# Single mutations in a nanobody against a bacterial DNA repair methyltransferase

The target, methylated-DNA--protein-cysteine methyltransferase from Alphaproteobacteria: MSQLSLHSPLGPLTLSEDEGAIVALDWGWGRDQSETPLLVRARDMLERYFDGEAENFDLPLAPFGTAYRQRVWSALRDIPYGSTTNYKKLAEIAGGSARSIGGAMATNPIPILIPCHRVLGSRGLGGYSGEGGLDDKEFLLGLEQQRHEA

The starting binder, a 124-residue nanobody (VHH): QVQLVESGGGLVQAGGSLRLSCAASGRTFRTVFIGWFRQAPGKEREFVAAILWRAGDTYYADSVKGRFTISRDNAKNTVYLQMNSLKPEDTAVYYCAALNRVRGITDPEKYNYWGQGTQVTVSS

Folding the sequences together gives this model.
Amino acid sequence: MSQLSLHSPLGPLTLSEDEGAIVALDWGWGRDQSETPLLVRARDMLERYFDGEAENFDLPLAPFGTAYRQRVWSALRDIPYGSTTNYKKLAEIAGGSARSIGGAMATNPIPILIPCHRVLGSRGLGGYSGEGGLDDKEFLLGLEQQRHEA
Amino acid sequence: QVQLVESGGGLVQAGGSLRLSCAASGRTFRTVFIGWFRQAPGKEREFVAAILWRAGDTYYADSVKGRFTISRDNAKNTVYLQMNSLKPEDTAVYYCAALNRVRGITDPEKYNYWGQGTQVTVSS
């Protein structure tokens, strides 16, 4: 397993790769640094994203989880940059309920690249599993909304 | 637009200390780093220190490591540069600057907004 860290407005982030796919994004600076082609590409995409550019993150991702959670994460990847959805619509696509969707989002191993921040609750932001919680979600949504809507 | 106003410069004897302030105002949402640069007469602006605006992580030029500390007061939208053990070669105009990018913290050409500068003079 290889790692590469980057700076972000949310603090340091670390990408992890295994067998040619991204498997994790964590807060904090990693102990190991390896500039594999995939990790460099993913870092460059994230840096452009944080600089305000629309990024689709067309990357091989291999999040570990149950078959259901993988369906939820796959559906999350289809939410475009600058767009949002809600728990009900996501449940219609992936199955389950708002509660089971929330559980899948809380366990998202590759936040940002799997854009759970784009899913809103019925009366507000809902939750967010990133280190800064709802403040990070609000930042990510603001970044995607303010910078391209001119 | 981000507006940056430096203060706290002055004359100090070698071995002494000064604290510079950089008050930030305006639309700071896109700000990633606040950095300090300095420019001695006849020289290019050189990187001194930077802080992640939101997260607070800090970075220093080798020439000031261990002597200078950058910090931030979230309530005042103000960044500080505490300068200890000052040397005559620290004499310069010190500039505060804001960077909207995640890379290029040491490159003055990447910074989007600049303060007017504050003079620091270290006498022997």
């Amino acid at each position: 397993m290889s790692q590469l860290s980057l700076h972000s407005p949310l603090g340091p982030l670390t990408l992890s790769e295994d067998e040619g796919a991204i498997v994790a994004l964590d807060w904090g600076w990693g102990r190991d640094q390896s500039e594999t082609p995939l990790l460099v590409r993913a870092r460059d995409m994230l840096e452009r994203y944080f600089d305000g550019e629309a990024e689709n993150f067309d990357l091989p991702l291999a999040p570990f989880g149950t078959a259901y959670r993988q369906r939820v994460w796959s559906a999350l990847r289809d939410i475009p940059y600058g767009s949002t959805t809600n728990y009900k619509k996501l449940a219609e696509i992936a199955g389950g309920s708002a509660r089971s969707i929330g559980g899948a989002m809380a366990t998202n191993p590759i936040p940002i690249l799997i854009p759970c921040h784009r899913v809103l609750g019925s009366r507000g932001l809902g939750g967010y599993s990133g280190e800064g919680g709802l403040d990070d979600k609000e930042f990510l949504l603001g970044l995607e909304q303010q910078r391209h809507e001119a | 637009q981000v507006q940056l106003v430096e203060s706290g410069g002055g004359l100090v004897q070698a071995g002494g200390s000064l604290r510079l302030s950089c008050a930030a105002s305006g639309r700071t949402f896109r700000t990633v780093f606040i950095g300090w640069f300095r420019q001695a007469p006849g020289k290019e602006r050189e990187f001194v220190a930077a802080i992640l605006w939101r997260a607070g992580d800090t970075y220093y030029a080798d020439s000031v490591k261990g002597r200078f500390t950058i910090s931030r007061d979230n309530a005042k939208n103000t960044v500080y540069l505490q300068m200890n053990s000052l040397k005559p070669e620290d004499t310069a105009v010190y500039y505060c600057a804001a960077l909207n990018r995640v890379r290029g913290i040491t490159d003055p050409e990447k910074y989007n907004y600049w303060g007017q500068g504050t003079q620091v003079t270290v006498s022997s």

The site on the target took in the strand and loop from His7 to Pro12, a largely acidic helical stretch and its adjoining loop from Arg43 to Gly52, and the C-terminal helix and tail from Asp135 to Glu149. Numbering runs sequentially along each chain rather than following an antibody scheme.

All structures here were computed models, and all binding outcomes were predicted from them rather than measured. Each variant carried one mutation in the binder and was compared with the template, meaning the best design up to that point. The first template was the starting nanobody, which had no reliable placement on the target.

## 1. Val102Arg

Val102Arg, in CDR3, was predicted to weaken binding. It replaced a small, branched hydrophobic side chain with a long, positively charged one. Neither version settled into a trustworthy complex, so contacts could not explain the difference. Valine stayed.

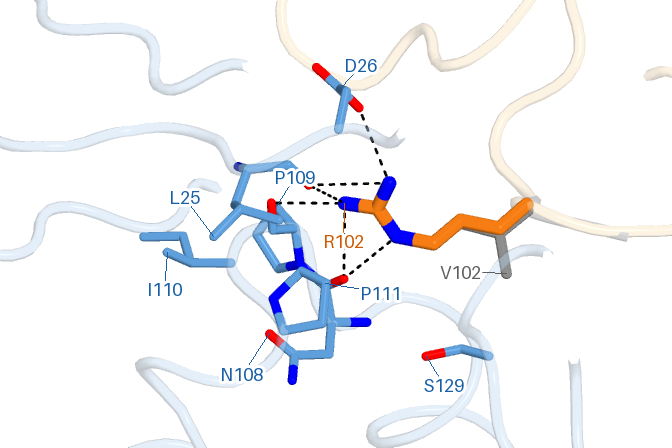
Val102Arg, with the old binder laid onto the new pose near target Asp26, Asn108 and Pro111, showing the old side chain in gray, the new one in orange and target residues in blue. The close-ups each come from a single predicted structure, whose polar contacts are dashed; only those that persist from model to model count as bonds in the text.

## 2. Arg27Asn

With Arg27Asn in CDR1, the nanobody was expected to be a stronger binder. The arginine version had lacked a dependable binding mode, and the short, neutral asparagine made no consistent contact with the target in this model. Removing a long cationic side chain may have helped the loop settle, but no direct interaction accounted for the gain. This variant became the template.

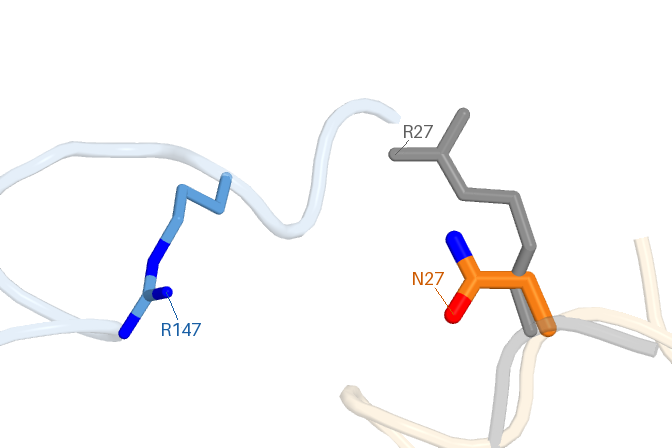
Arg27Asn, shown with target Arg147.

## 3. Asn112Ser

Asn112Ser, near the end of CDR3, left predicted binding about the same. Neither residue had a lasting contact with the target, and exchanging small polar side chains away from the interface would be expected to matter little. The template kept Asn112.

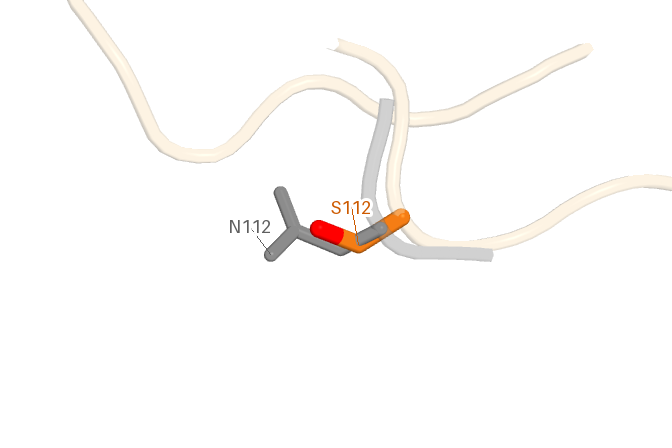
Asn112Ser, with no target residue close enough to be drawn.

## 4. Ala55Pro

The CDR2 variant Ala55Pro was predicted to bind more weakly. Alanine had only grazed target Pro9, Leu10 and Gly11, whereas proline rested against Gly11. Nearby, binder Leu52 gained contact with target His7 and binder Arg54 hydrogen-bonded to the backbone of target Pro9, while binder Asp57 lost its packing against target Pro12.

The new contacts did not add up to a better design. Proline restricts the backbone and adds bulk, so it may have shifted a loop that lay very close to the target. Alanine was retained.

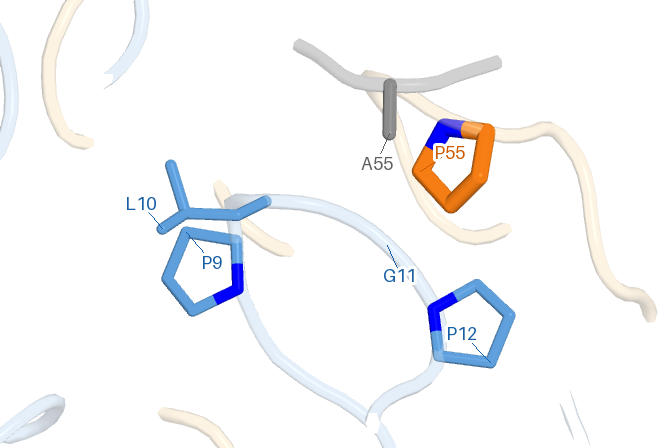
Ala55Pro beside target Pro9, Leu10, Gly11 and Pro12.

## 5. Val102Ile

Val102Ile was predicted to weaken binding greatly. In the template, the valine sat against target Pro9 and Glu47, and its backbone hydrogen-bonded to target Asp51. With isoleucine, the complex could no longer be modeled with confidence.

Isoleucine is only one methylene group larger, which suggested a tight space where extra volume might also displace the backbone hydrogen bond. The mutation was dropped.

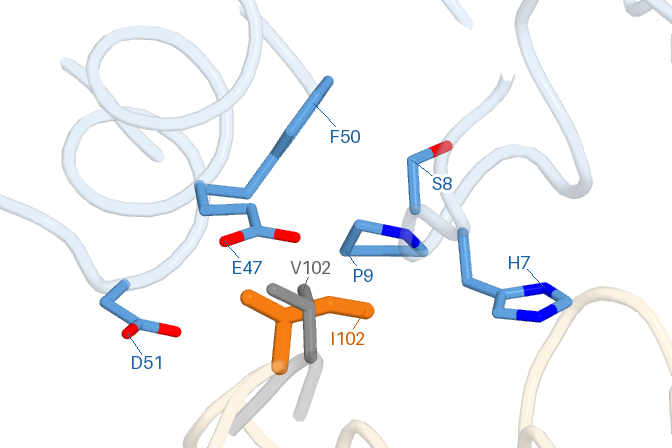
Val102Ile among target His7, Pro9, Glu47, Phe50 and Asp51.

## 6. Arg54Ser

Arg54Ser, in CDR2, was expected to make a much weaker binder. The arginine had formed a salt bridge with target Asp136, hydrogen-bonded to the backbone of Asp135 and lain against Phe139. The serine variant had no reliable placement.

Arginine suited this part of the target helix because it offers charge, hydrogen-bond donors and a long packing surface together. Serine was presumably too short to reach, though the variant did not show which interaction mattered most. Arg54 remained.

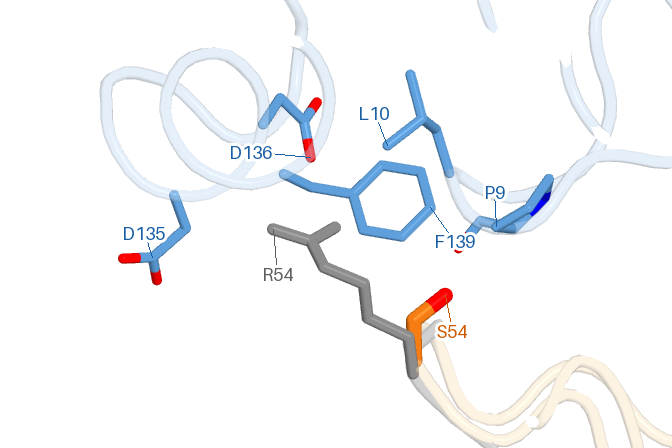
Arg54Ser, with the variant laid onto the earlier design's pose near target Asp135, Asp136 and Phe139.

## 7. Leu52His

Predicted binding was essentially unchanged by Leu52His in CDR2. Leucine had leaned on target Gly11. Histidine kept that contact, added Pro9 and hydrogen-bonded to the backbone of Ser8. Binder Val102 also gained contact with target Ser8, while binder Tyr59 lost its hydrogen bond to target His7.

The position evidently accepted a polar group, but the benefit may have been offset by the cost of fitting a ring there. The template kept leucine.

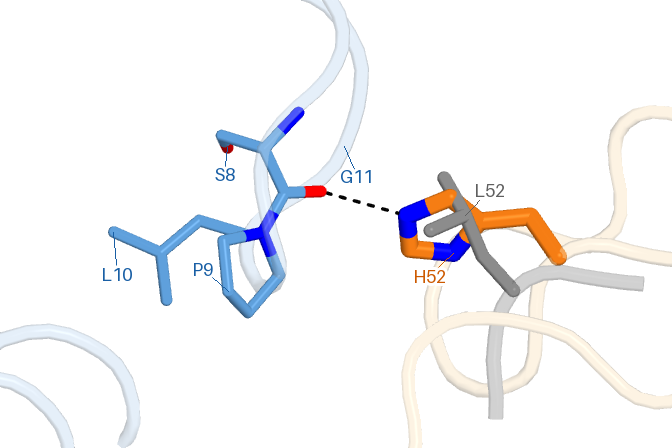
Leu52His next to target Ser8, Pro9, Leu10 and Gly11.

## 8. Ala55Phe

The Ala55Phe variant was predicted to bind far more weakly. Alanine's light contact with target Pro9, Leu10 and Gly11 gave way to a complex with no well-defined arrangement. Taken with the proline result, this suggested that the light contact reflected a close approach between two loops, with no cavity to fill. Ala55 stayed.

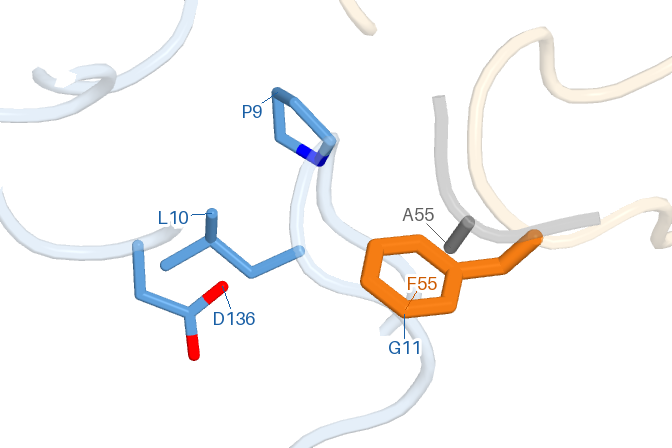
Ala55Phe near target Pro9, Leu10, Gly11 and Asp136.

## 9. Val102Phe

A much weaker binder was expected from Val102Phe. Valine had nestled against target Pro9 and Glu47 with its backbone bonded to Asp51, but the phenylalanine variant could not be placed reliably. Arginine, isoleucine and phenylalanine differ in chemistry yet are all larger than valine, so size was the simplest common explanation, although the arginine comparison had lacked a dependable structure. Valine was kept.

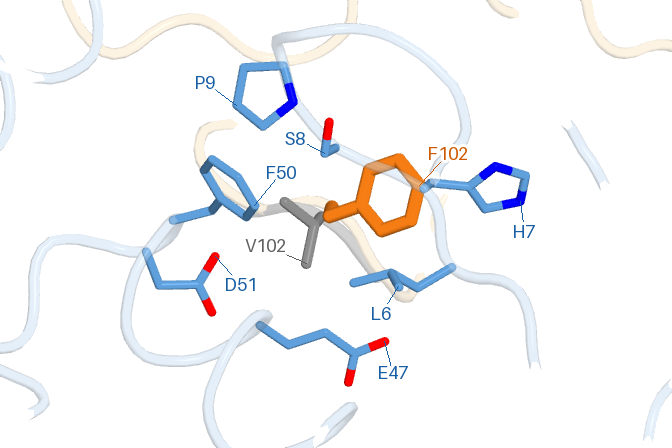
Val102Phe, with the variant laid onto the earlier design's pose near target Pro9, Glu47, Phe50 and Asp51.

## 10. Phe33Leu

In CDR1, Phe33Leu was predicted to weaken binding sharply. The phenylalanine had rested against target His7, and with leucine the binding mode became uncertain. Leucine is hydrophobic too, but lacks a flat face to present to a histidine ring. The phenylalanine may also have supported the neighboring binder loops. It stayed in the template.

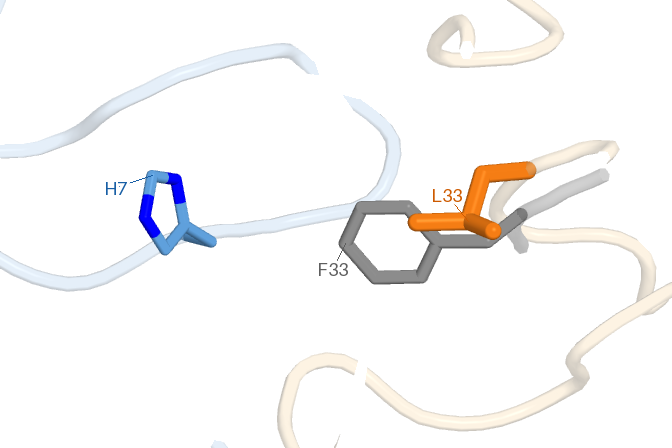
Phe33Leu, shown with target His7.

## 11. Phe29Gln

Phe29Gln, also in CDR1, was expected to give a far weaker binder. The ring had covered target Phe139, Gly142 and Leu143, and the glutamine variant yielded no convincing complex.

A glycine on a helix leaves a shallow hollow, here flanked by two hydrophobic side chains. That is a natural seat for an aromatic ring and probably a poor one for a flexible, polar amide. Phe29 was retained.

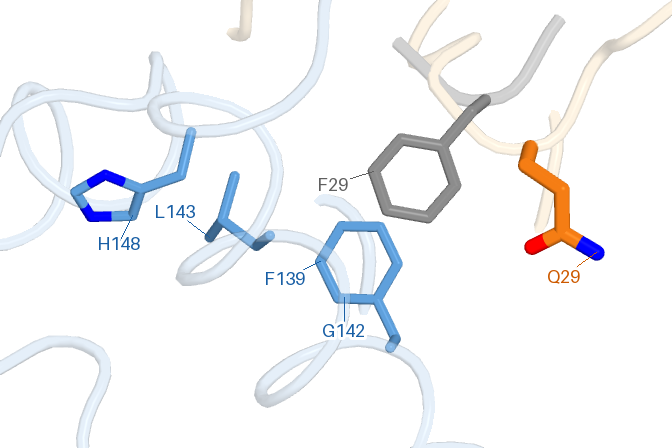
Phe29Gln with target Phe139, Gly142, Leu143 and His148.

## 12. Tyr59Phe

The nanobody was predicted to bind more tightly with Tyr59Phe in CDR2. Tyrosine had both touched and hydrogen-bonded to target His7, and phenylalanine kept only the packing. Binder Arg54 gained contact with target Leu10, while binder Asp57 lost contact with target Pro12.

The hydrogen bond was apparently dispensable. A hydroxyl gives up water to bond at an interface, and removing it may have let the ring sit more comfortably. This variant became the template, now carrying Arg27Asn and Tyr59Phe.

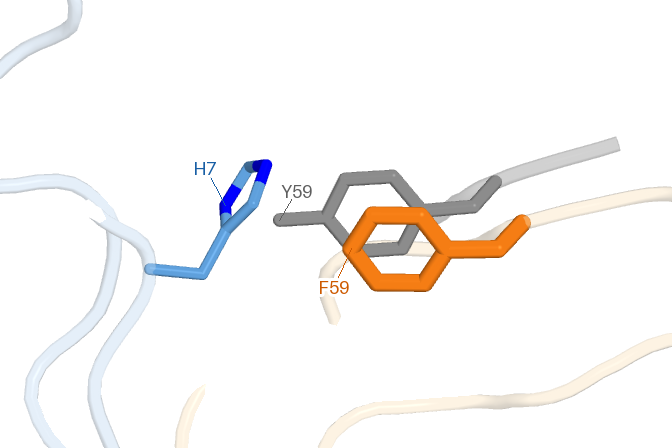
Tyr59Phe beside target His7.

## 13. Leu52Asn

Leu52Asn was predicted to strengthen binding greatly. In this template, leucine had merely brushed target Ser8, whereas asparagine hydrogen-bonded to its backbone. Binder Val102 gained packing against target Pro9 and binder Ile105 against target His7, while binder Arg54 lost its contact with target Leu10.

Histidine had also bonded to the Ser8 backbone, in an earlier template and without a gain, so that bond alone was unlikely to be the explanation. The smaller asparagine may have supplied it while letting CDR3 close onto the target. The mutation was carried forward.

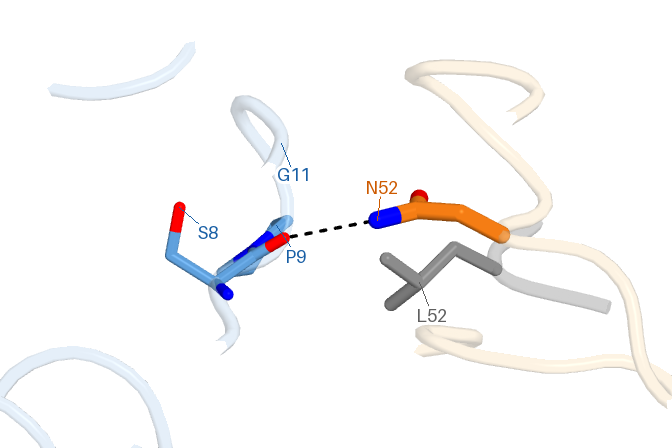
Leu52Asn near target Ser8, Pro9 and Gly11.

## 14. Asp57Phe

For Asp57Phe in CDR2, the prediction was much weaker binding. Aspartate had made glancing contact with target His7, Gly11 and Pro12. Phenylalanine pressed against His7 and Pro12, but binder Ile105 lost its own contact with His7. The added ring may have crowded a histidine that was already well covered. The template kept Asp57.

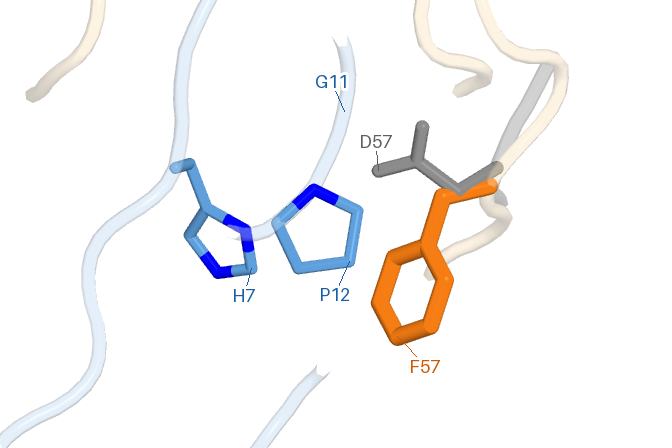
Asp57Phe with target His7, Gly11 and Pro12.

## 15. Asn27Leu

The Asn27Leu variant was expected to be a much weaker binder. In the current template, asparagine lay against His148 and Glu149 in the target's tail. Leucine held no stable contact, although binder Phe29 picked up one with target Gln146.

The two side chains are similar in size, so polarity was the likely difference. A neutral amide probably suited this polar tail better than either a hydrocarbon or the original long arginine. Asn27 stayed.

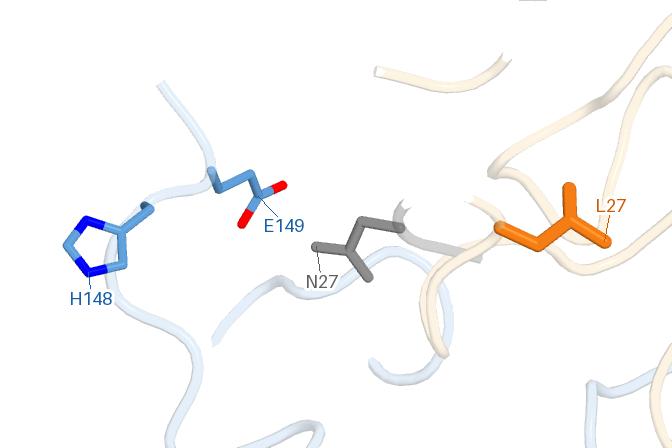
Asn27Leu beside target His148 and Glu149.

## The best design and what the target wants

The best design combined Arg27Asn, Tyr59Phe and Leu52Asn. It was predicted to bind far more tightly than the starting nanobody, and its interface was modeled with confidence.

Its sequence: QVQLVESGGGLVQAGGSLRLSCAASGNTFRTVFIGWFRQAPGKEREFVAAINWRAGDTFYADSVKGRFTISRDNAKNTVYLQMNSLKPEDTAVYYCAALNRVRGITDPEKYNYWGQGTQVTVSS

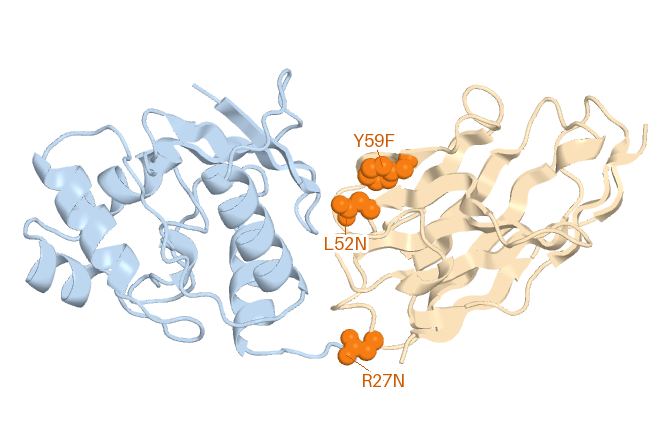
The whole final complex, with the target in pale blue, the binder in pale orange and the side chains that differ from the start as orange spheres.

Around the target's His7 to Pro12 segment, the predictions favored a close fit. Binder Asn52 supplied a compact hydrogen-bond partner for the Ser8 backbone, Phe59 and Ile105 covered His7, and Val32 and Val102 met Pro9. They also favored keeping the ring of binder Phe33, though it was not among the final model's main contacts.

At the target's C-terminal end, the models favored an aromatic ring at binder position 29, over Phe139, Gly142, Leu143 and Arg147, and a small neutral amide at 27, beside His148 and Glu149. Position 54 called for arginine's reach. In the final model it touched target Pro9 and Phe139 and bonded to the Asp135 backbone, without the earlier salt bridge to Asp136.

The acidic stretch was met by CDR3. Binder Val102 lay against target Glu47 and bonded through its backbone to Asp51, which binder Arg101 also touched. Binder Arg103 formed salt bridges with target Asp44 and Glu47 despite the like charge of target Arg43 nearby. Neither of these binder arginines was mutated, so their importance rested on the model alone.

The predictions argued against larger side chains at binder positions 55, 57 and 102, against losing the rings at 29 and 33 or shortening Arg54, and against leucine at 27. Overall, they favored small, well-matched side chains where the two proteins came closest, even when a bulkier one offered extra contact.